The target is an aminotransferase class I/II-fold enzyme, which relies on the cofactor pyridoxal phosphate, and the binder is a 66-residue miniprotein. The site poses a mixed chemical problem. Target loops offer greasy side chains (V157, P158, L178, F179) beside small or polar ones (G173, S175, S204, N153, N156), with exposed backbone between them. Charge is scattered around the patch: K50 and K172 are positive, E146 and D205 negative. A binder has to cover the greasy parts, satisfy the polar backbone, and avoid burying a charge without a partner. Everything reported here, structures and binding outcomes alike, is computed; nothing has been measured in a laboratory.

Target sequence: MNSRILLSSPHMGGTEEKYVAKAFKDNWIAPLGENVDKFEESITKYTGSKGGASALSSGTAAIHLALRLLNVGKNDIVFAPSFTFIATVNPILYQGAVPVFIDSEPNTWNMSPVALESALEEAERNNQLPKAIIVVNLYGQMADYERILAIANQFNVPVIEDAAESLGSTYKGISSGLFGTIGIYSFNGNKIITTSGGGALVSSDKKYVEHSRFLATQARDQAPYYQHSEIGYNYRLSNISAGIGRGQMEVLNDRVAKRREIFNRYKEAFSGIDRIEMMPEVDGMVPNRWLSTLTINDYNSIDQVVNVINKLNEKNIETRALWKPLHLQPVFQGVKMYYHDNNLSVSEKLFNSGLCLPSGSNMTDSEQEFVIDEFKKIFK

Starting binder sequence: DVSEEEIAEIAAELEANGFTVIQPAKSDDPKSVWMLVRKGNDLPRFFKLSRASAREIIRQLREARQ

Backbone model:
Amino acid sequence: MNSRILLSSPHMGGTEEKYVAKAFKDNWIAPLGENVDKFEESITKYTGSKGGASALSSGTAAIHLALRLLNVGKNDIVFAPSFTFIATVNPILYQGAVPVFIDSEPNTWNMSPVALESALEEAERNNQLPKAIIVVNLYGQMADYERILAIANQFNVPVIEDAAESLGSTYKGISSGLFGTIGIYSFNGNKIITTSGGGALVSSDKKYVEHSRFLATQARDQAPYYQHSEIGYNYRLSNISAGIGRGQMEVLNDRVAKRREIFNRYKEAFSGIDRIEMMPEVDGMVPNRWLSTLTINDYNSIDQVVNVINKLNEKNIETRALWKPLHLQPVFQGVKMYYHDNNLSVSEKLFNSGLCLPSGSNMTDSEQEFVIDEFKKIFK
Amino acid sequence: DVSEEEIAEIAAELEANGFTVIQPAKSDDPKSVWMLVRKGNDLPRFFKLSRASAREIIRQLREARQ
Repeated sequence: MNSRILLSSPHMGGTEEKYVAKAFKDNWIAPLGENVDKFEESITKYTGSKGGASALSSGTAAIHLALRLLNVGKNDIVFAPSFTFIATVNPILYQGAVPVFIDSEPNTWNMSPVALESALEEAERNNQLPKAIIVVNLYGQMADYERILAIANQFNVPVIEDAAESLGSTYKGISSGLFGTIGIYSFNGNKIITTSGGGALVSSDKKYVEHSRFLATQARDQAPYYQHSEIGYNYRLSNISAGIGRGQMEVLNDRVAKRREIFNRYKEAFSGIDRIEMMPEVDGMVPNRWLSTLTINDYNSIDQVVNVINKLNEKNIETRALWKPLHLQPVFQGVKMYYHDNNLSVSEKLFNSGLCLPSGSNMTDSEQEFVIDEFKKIFK
Repeated sequence: DVSEEEIAEIAAELEANGFTVIQPAKSDDPKSVWMLVRKGNDLPRFFKLSRASAREIIRQLREARQ
């Protein structure tokens, strides 16, 4: 057994230090400068965002600004998936709004169009339509935007696309992040590419991108003195972090290709084990496979998953449970939940049976073979 | 197959009529393309488009909003 195999560690491409050094040389040690501008341009070119991109301090900051831009405020309702990381919904609470959770579907693990439609129909009957719907592309898998957008548009409710985990994924050739009124990305340390900490906001409507920058710089009015007509935030990305981002964008396609290769190796290796299923493949979707995920079909308890995690940890292999559904979180007791199947939760079944395997683009083939061999030993 | 020039012509007709083409994509049907579009401040719509005229496509989008 060798050194620890991490789940998803940062993977530098080699040019990041050059862009950081230029910021020092030019003395642009601030949340503005050439690196910020060029990083925004690279995101715009890569994704095809017609309104451009706004580089922000985190994915959480990007979601927070997206809600602010859609006028979500106190007591407004926001629909969000239950099967996601808590950062997706924390900004709903920052705004004083009320989350309502929507279950997953089996086909994508993402928001169920059936559950969404039921929730919107009930909300309309009760005159309680949400102000926004947050849709997540979990582990890099695209949600079913053909159905989700059709349903949301019937009720005239905007979608925020939380693409924190899906940069580089496509659905029918269209880049992740472009399907909602506003899209967001994350560049935290474990993402497919990283800026050490960072995020971005994109939209086909440039007013959202421009206003996000305004809000992210304390909402400073255009005046010869500091004047403020709105409350803003200190949410712009550092020029240092943006320098890392410029280098990271240069290798993004290579990182997507490697993560997809890693997923396919797991899929092939486990194809003879009926109780193991990798995250589904869906026609027309090309997920970045940020984390390779699977379910153990006869598992029905998180304790069984934790046992596997512990056994692999004894071999210096880092794995993780899938996200604990938000409707099961102690902090969200009492939050309304809509289910895919007659009160049976797809997200709970996934949580009680699935895990993430090491997926970093800097994992070697021999390291992955070791993970495969040790995983197979558990299921003899 | 739907060519890149044909996609650009459909997009230009839509944009000349007040739509923003967020991103057209190549379809698995060689005679159509998936498009993500919006009109003004309306919400984005994602649907499959044929090589039908821009006026028929615009009519369909308008009807879908009702």

The starting binder is the first current lead. The model does not settle on a trustworthy placement for it, so its contacts cannot be read with confidence.

## Mutant 1: R38Q

When R38Q is applied, contact with the target should weaken. The current lead stays as it was. Residue 38 sits on the binder's strand 2, and neither the arginine nor the glutamine has a dependable placement against the target. The mutation removes a positive charge and shortens the side chain, which may cost something near an acidic or polar target surface, but no contact is available to confirm it.

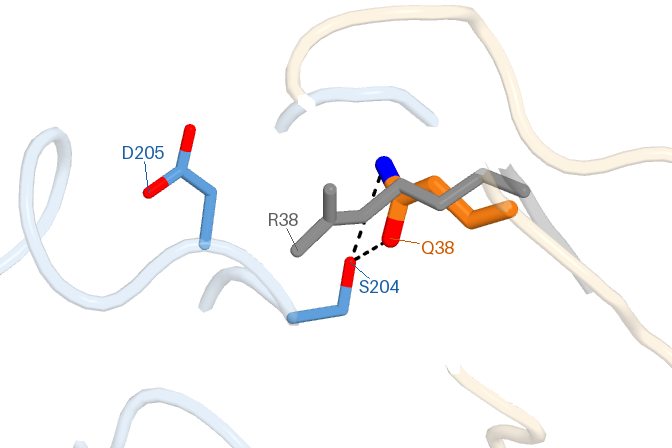
Close-up of R38Q near target residues S204 and D205, with the old side chain gray, the new one orange and the target's residues blue. The close-ups each come from a single predicted structure, whose polar contacts are dashed; the description keeps to bonds found in a majority of the models.

## Mutant 2: W34D and F46Y

The binder bearing W34D and F46Y is predicted to underperform the current lead, which is kept. W34 is on strand 2 and F46 on strand 3. Together the mutations swap a large aromatic for a small acid and add a hydroxyl to a phenylalanine. No reliable contacts exist before or after. Losing the greasy bulk of W34 is a plausible cost, but the two changes arrive together and neither can be blamed alone.

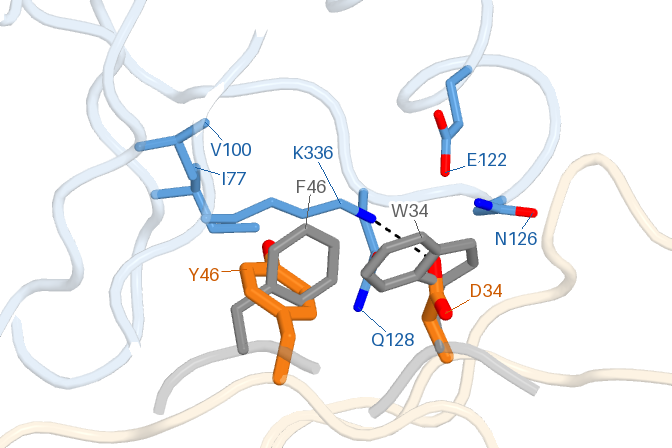
Close-up of W34D and F46Y, with the old binder laid onto the new pose and target residues I77, V100, E122, N126, Q128 and K336 drawn.

## Mutant 3: I22M

I22M on the binder: predicted binding is down against the current lead, which again stays in place. Residue 22 is on strand 1. Methionine is also greasy, but longer and more flexible than isoleucine, so hydrophobic character alone may not be enough here. With no settled pose for either version, the contacts cannot test that idea.

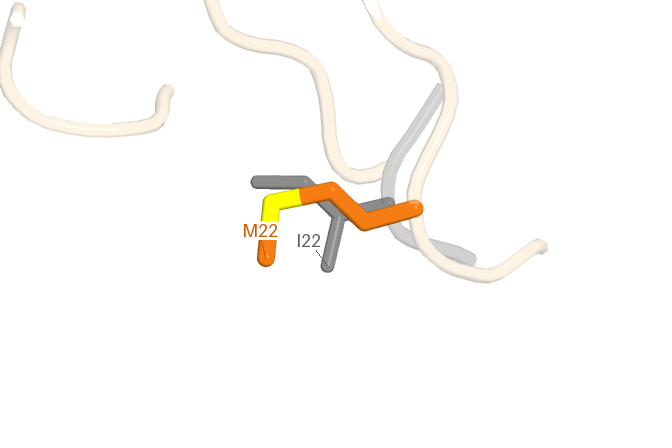
Close-up of I22M, with the old binder laid onto the new pose and no target residue close enough to be drawn.

## Mutant 4: I22L and F46L

Assuming the binder acquires I22L and F46L, the complex with the target is predicted to be about as stable as before. The current lead does not change. Both mutations keep a greasy side chain: one exchanges isoleucine for its isomer leucine on strand 1, the other trades an aromatic ring for a smaller aliphatic group on strand 3. Neither position gains a readable contact. A flat result for a pair can hide two opposing effects, so it says little about either mutation alone.

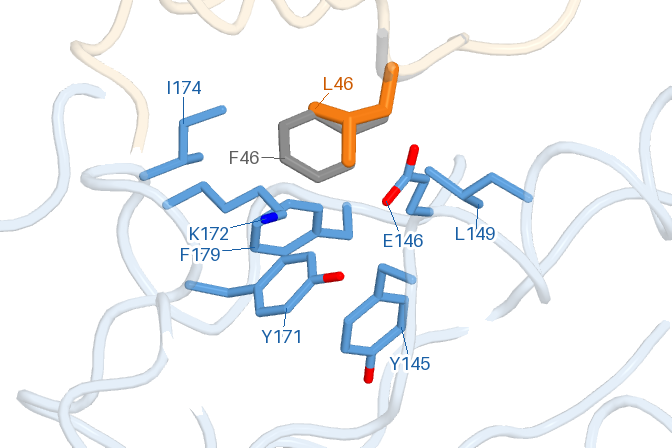
Close-up of F46L from this mutant, with target residues Y145, E146, L149, Y171, K172, I174 and F179 drawn.

## Mutant 5: R45K

When R45K is applied, contact with the target should persist essentially unchanged, and the current lead is retained. Residue 45 is on strand 3. The arginine has no dependable placement, while the lysine makes only a marginal contact with the target's N153. Positive charge is preserved, which may be why so little changes.

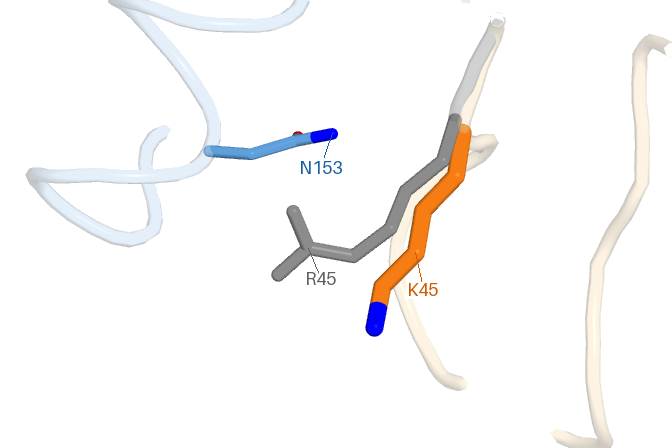
Close-up of R45K, with target residue N153 drawn.

## Mutant 6: F46L

The binder bearing F46L is predicted to outperform the current lead by a large margin, and it becomes the new lead. On strand 3, F46 had no settled placement; L46 now lies against the target's E146 and Y171. The smaller, flexible leucine probably fits where the rigid ring did not.

This also sheds light on mutant 4. There the same F46L came with I22L and gave no net gain, so I22L appears to cancel the benefit. Isoleucine at 22 seems to matter for its shape as well as its greasiness.

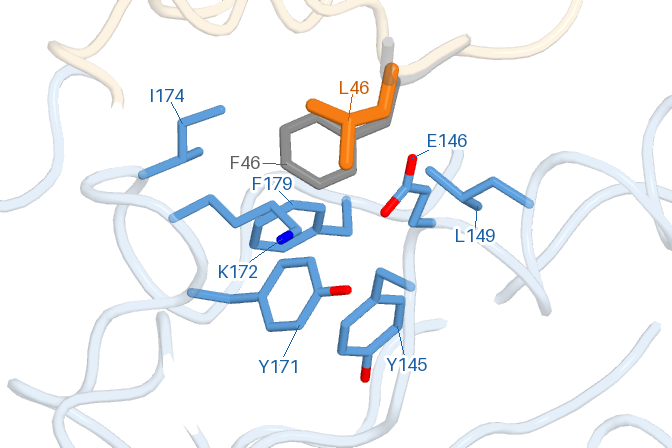
Close-up of F46L, with target residues Y145, E146, L149, Y171, K172, I174 and F179 drawn.

## Mutant 7: D42G and R45Q

D42G and R45Q on the binder: predicted binding is up, plainly, against the current lead, and both mutations are carried forward. D42 lies in the loop before strand 3 and makes no steady contact with the target, nor does G42. R45 rests against the target's N153, and Q45 keeps that contact without the charge. Nearby, the binder's P44 gains contact with the target's F179. A neutral amide may suit N153 well enough, but the pair was tested together, so the gain cannot be assigned to either mutation.

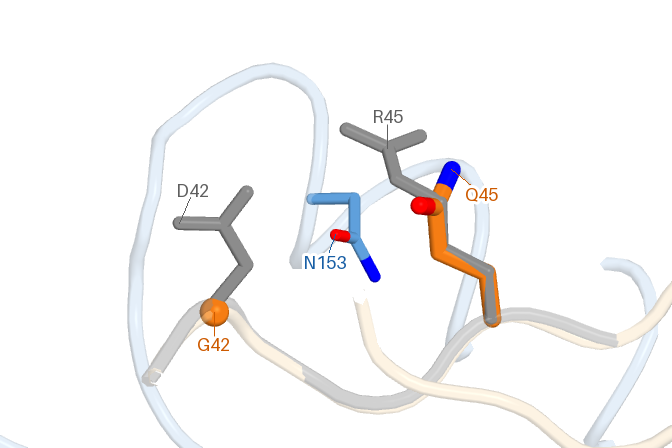
Close-up of D42G and R45Q, with target residue N153 drawn.

## Mutant 8: I22E and W34V

Assuming the binder acquires I22E and W34V, the complex with the target is predicted to be far less stable. The current lead survives. In that lead, I22 nestles against the target's L178 and S204, while W34 covers E146 and K172. After the mutations, neither E22 nor V34 has a dependable placement. A charged group facing L178 and the loss of tryptophan's broad surface could each hurt; this mutant does not separate them.

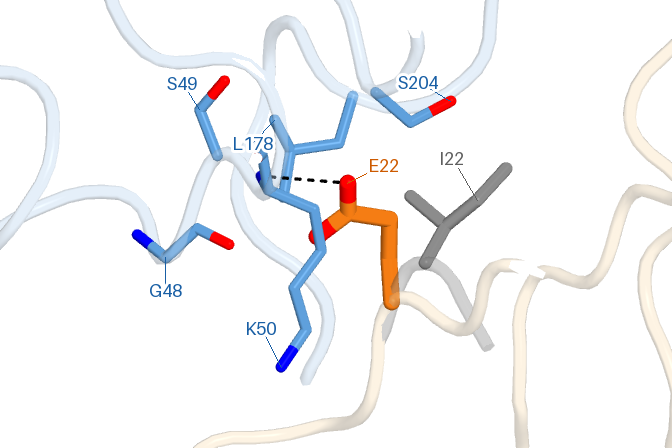
Close-up of I22E, with target residues G48, S49, K50, L178 and S204 drawn.

## Mutant 9: L46D

When L46D is applied, contact with the target should weaken severely, and the mutation is dropped. L46 touches the target's E146 and Y171; D46 has no dependable placement. The likely reason is charge: aspartate loses the greasy contact and puts a negative group near the negative E146.

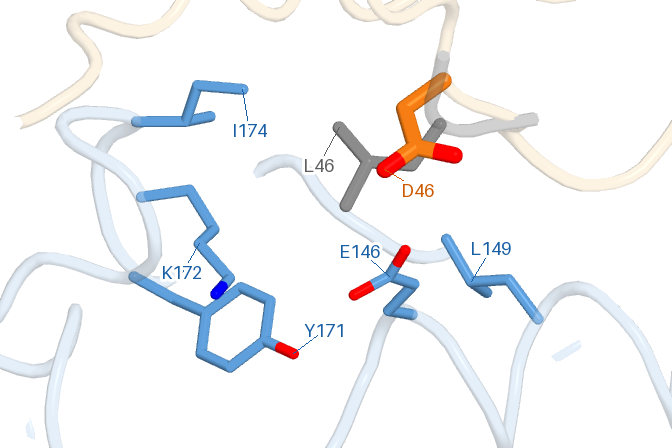
Close-up of L46D, with the variant laid onto the earlier design's pose and target residues E146, L149, Y171, K172 and I174 drawn.

## Mutant 10: I22D

The binder bearing I22D is predicted to underperform the current lead by a wide margin, so the lead holds. Here the acid does find a partner: D22 forms a salt bridge with the target's K50. In exchange, I22's contact with L178 and S204 disappears. Elsewhere, the side chain of Q23 loses its hydrogen bond to the backbone of T47, and R38 loses both its hydrogen bond to the backbone of S204 and its contact with D205. One new ion pair apparently does not repay the lost greasy and polar contacts.

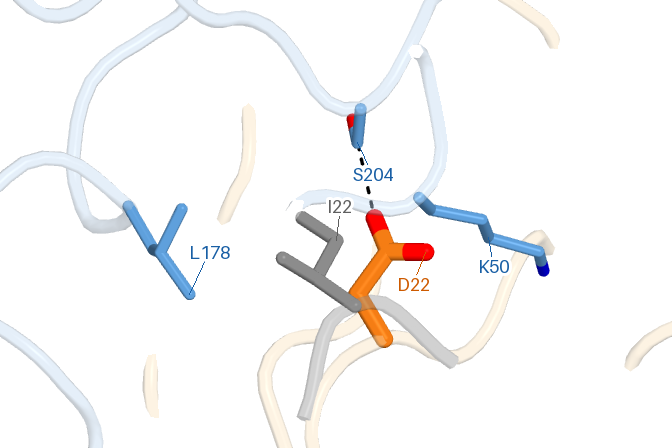
Close-up of I22D, with target residues K50, L178 and S204 drawn.

## Mutant 11: I57L

I57L on the binder: predicted binding is up, plainly, against the current lead, and the mutation is carried forward. Residue 57 is on helix 2 and makes no steady contact with the target in either form. The only recorded shift is a loss, R38's contact with D205. The contacts therefore do not explain the gain; a subtle change in the binder's own packing is possible but not shown.

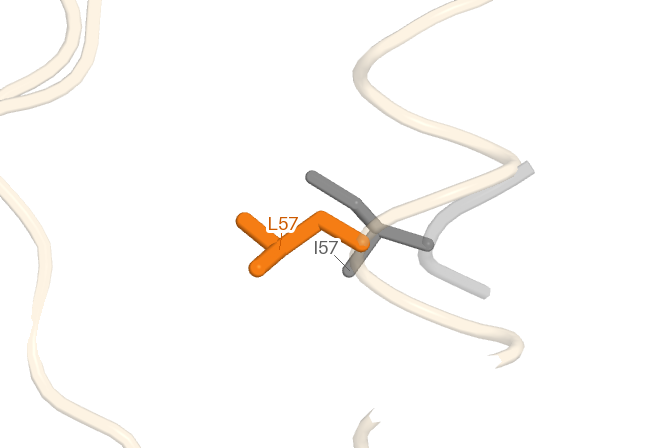
Close-up of I57L, with no target residue close enough to be drawn.

## Mutant 12: A25Y

Assuming the binder acquires A25Y, the complex with the target is predicted to be far less stable, and the current lead is kept. A25, on strand 1, sits against the target's G173, and Y25 still does. R38 regains contact with D205 and L46 adds F179, yet Q23 loses its hydrogen bond to the backbone of T47 and Q45 loses N153. The bulky tyrosine probably disturbs a close approach that alanine permits.

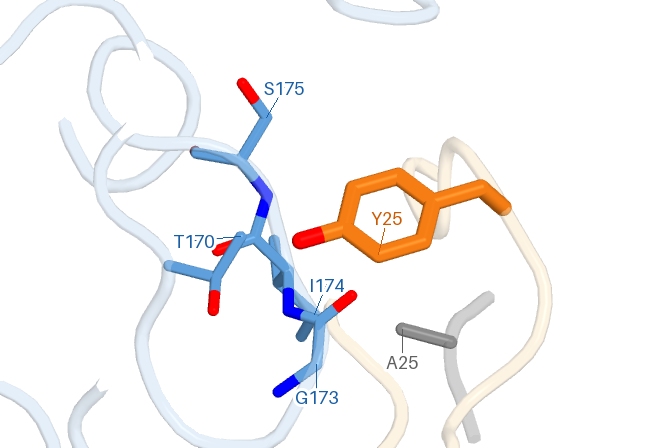
Close-up of A25Y, with the old binder laid onto the new pose and target residues T170, G173, I174 and S175 drawn.

## Mutant 13: L36W

When L36W is applied, contact with the target should weaken severely, and the current lead remains. L36, on strand 2, covers the target's I174, L178 and F179, whereas W36 has no dependable placement. Tryptophan is greasy too, so size is the likelier problem.

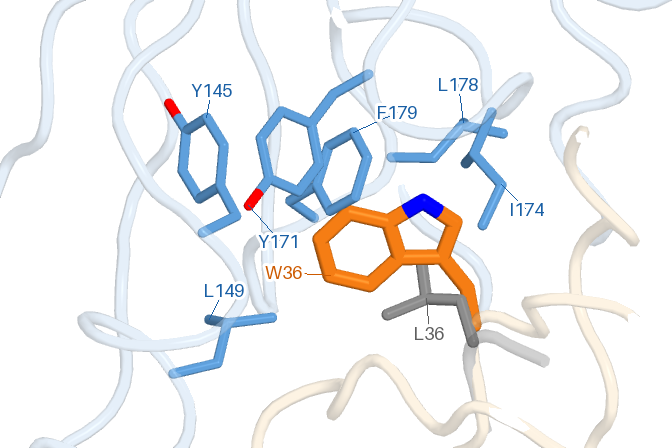
Close-up of L36W, with the variant laid onto the earlier design's pose and target residues Y145, L149, Y171, I174, L178 and F179 drawn.

## The final lead

The best design overall is the lead set by mutant 11, carrying F46L, D42G, R45Q and I57L. It is predicted to bind far better than the starting binder, and its modelled interface is confident.

Final binder sequence: DVSEEEIAEIAAELEANGFTVIQPAKSDDPKSVWMLVRKGNGLPQLFKLSRASARELIRQLREARQ

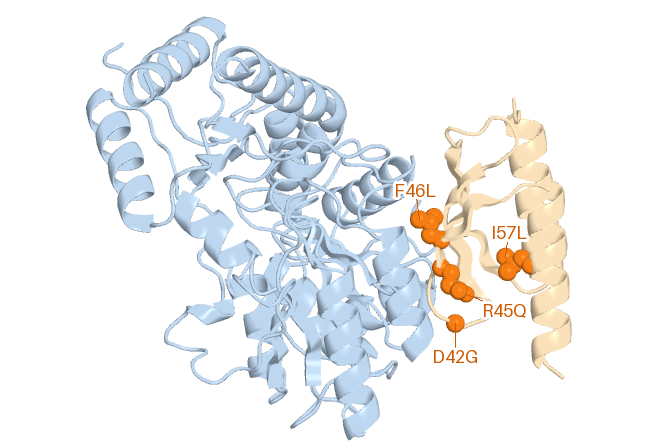
The whole final complex, with the target pale blue, the binder pale orange, and the side chains that differ from the start shown as orange spheres.

## What this target wants from a binder

The predictions favor a compact greasy core on the binder's strands. I22 meets L178 and S204, L36 meets I174, L178 and F179, and L46 meets E146 and Y171. Position 22 favors isoleucine: methionine and aspartate fare worse alone, leucine appears to cancel a gain, and glutamate fails in company with W34V. Position 46 favors leucine over phenylalanine and strongly over aspartate; tyrosine was tried only alongside W34D. Position 36 favors leucine over tryptophan.

W34 covers E146 and K172, and both mutants that replace it do worse, though always with a second mutation. Position 25 favors a small residue beside G173.

Around this core, polar groups answer the target's loops. The side chain of Q23 hydrogen-bonds to the backbone of T47 and S175, and R38 hydrogen-bonds to S204. The backbones of V21 and P44 reach K50 and N153, and E15 pairs with K50. L43 and P44 cover the loop around N153 to P158 and F179 to T181. Q45 holds N153 without a charge, though its benefit is not separated from that of D42G.

What the predictions advise against is an acid at 22 or 46, even when a lysine is within reach, and extra bulk at 25 or 36. I57L is a reminder that a residue away from the interface can also matter, for reasons the contacts leave open.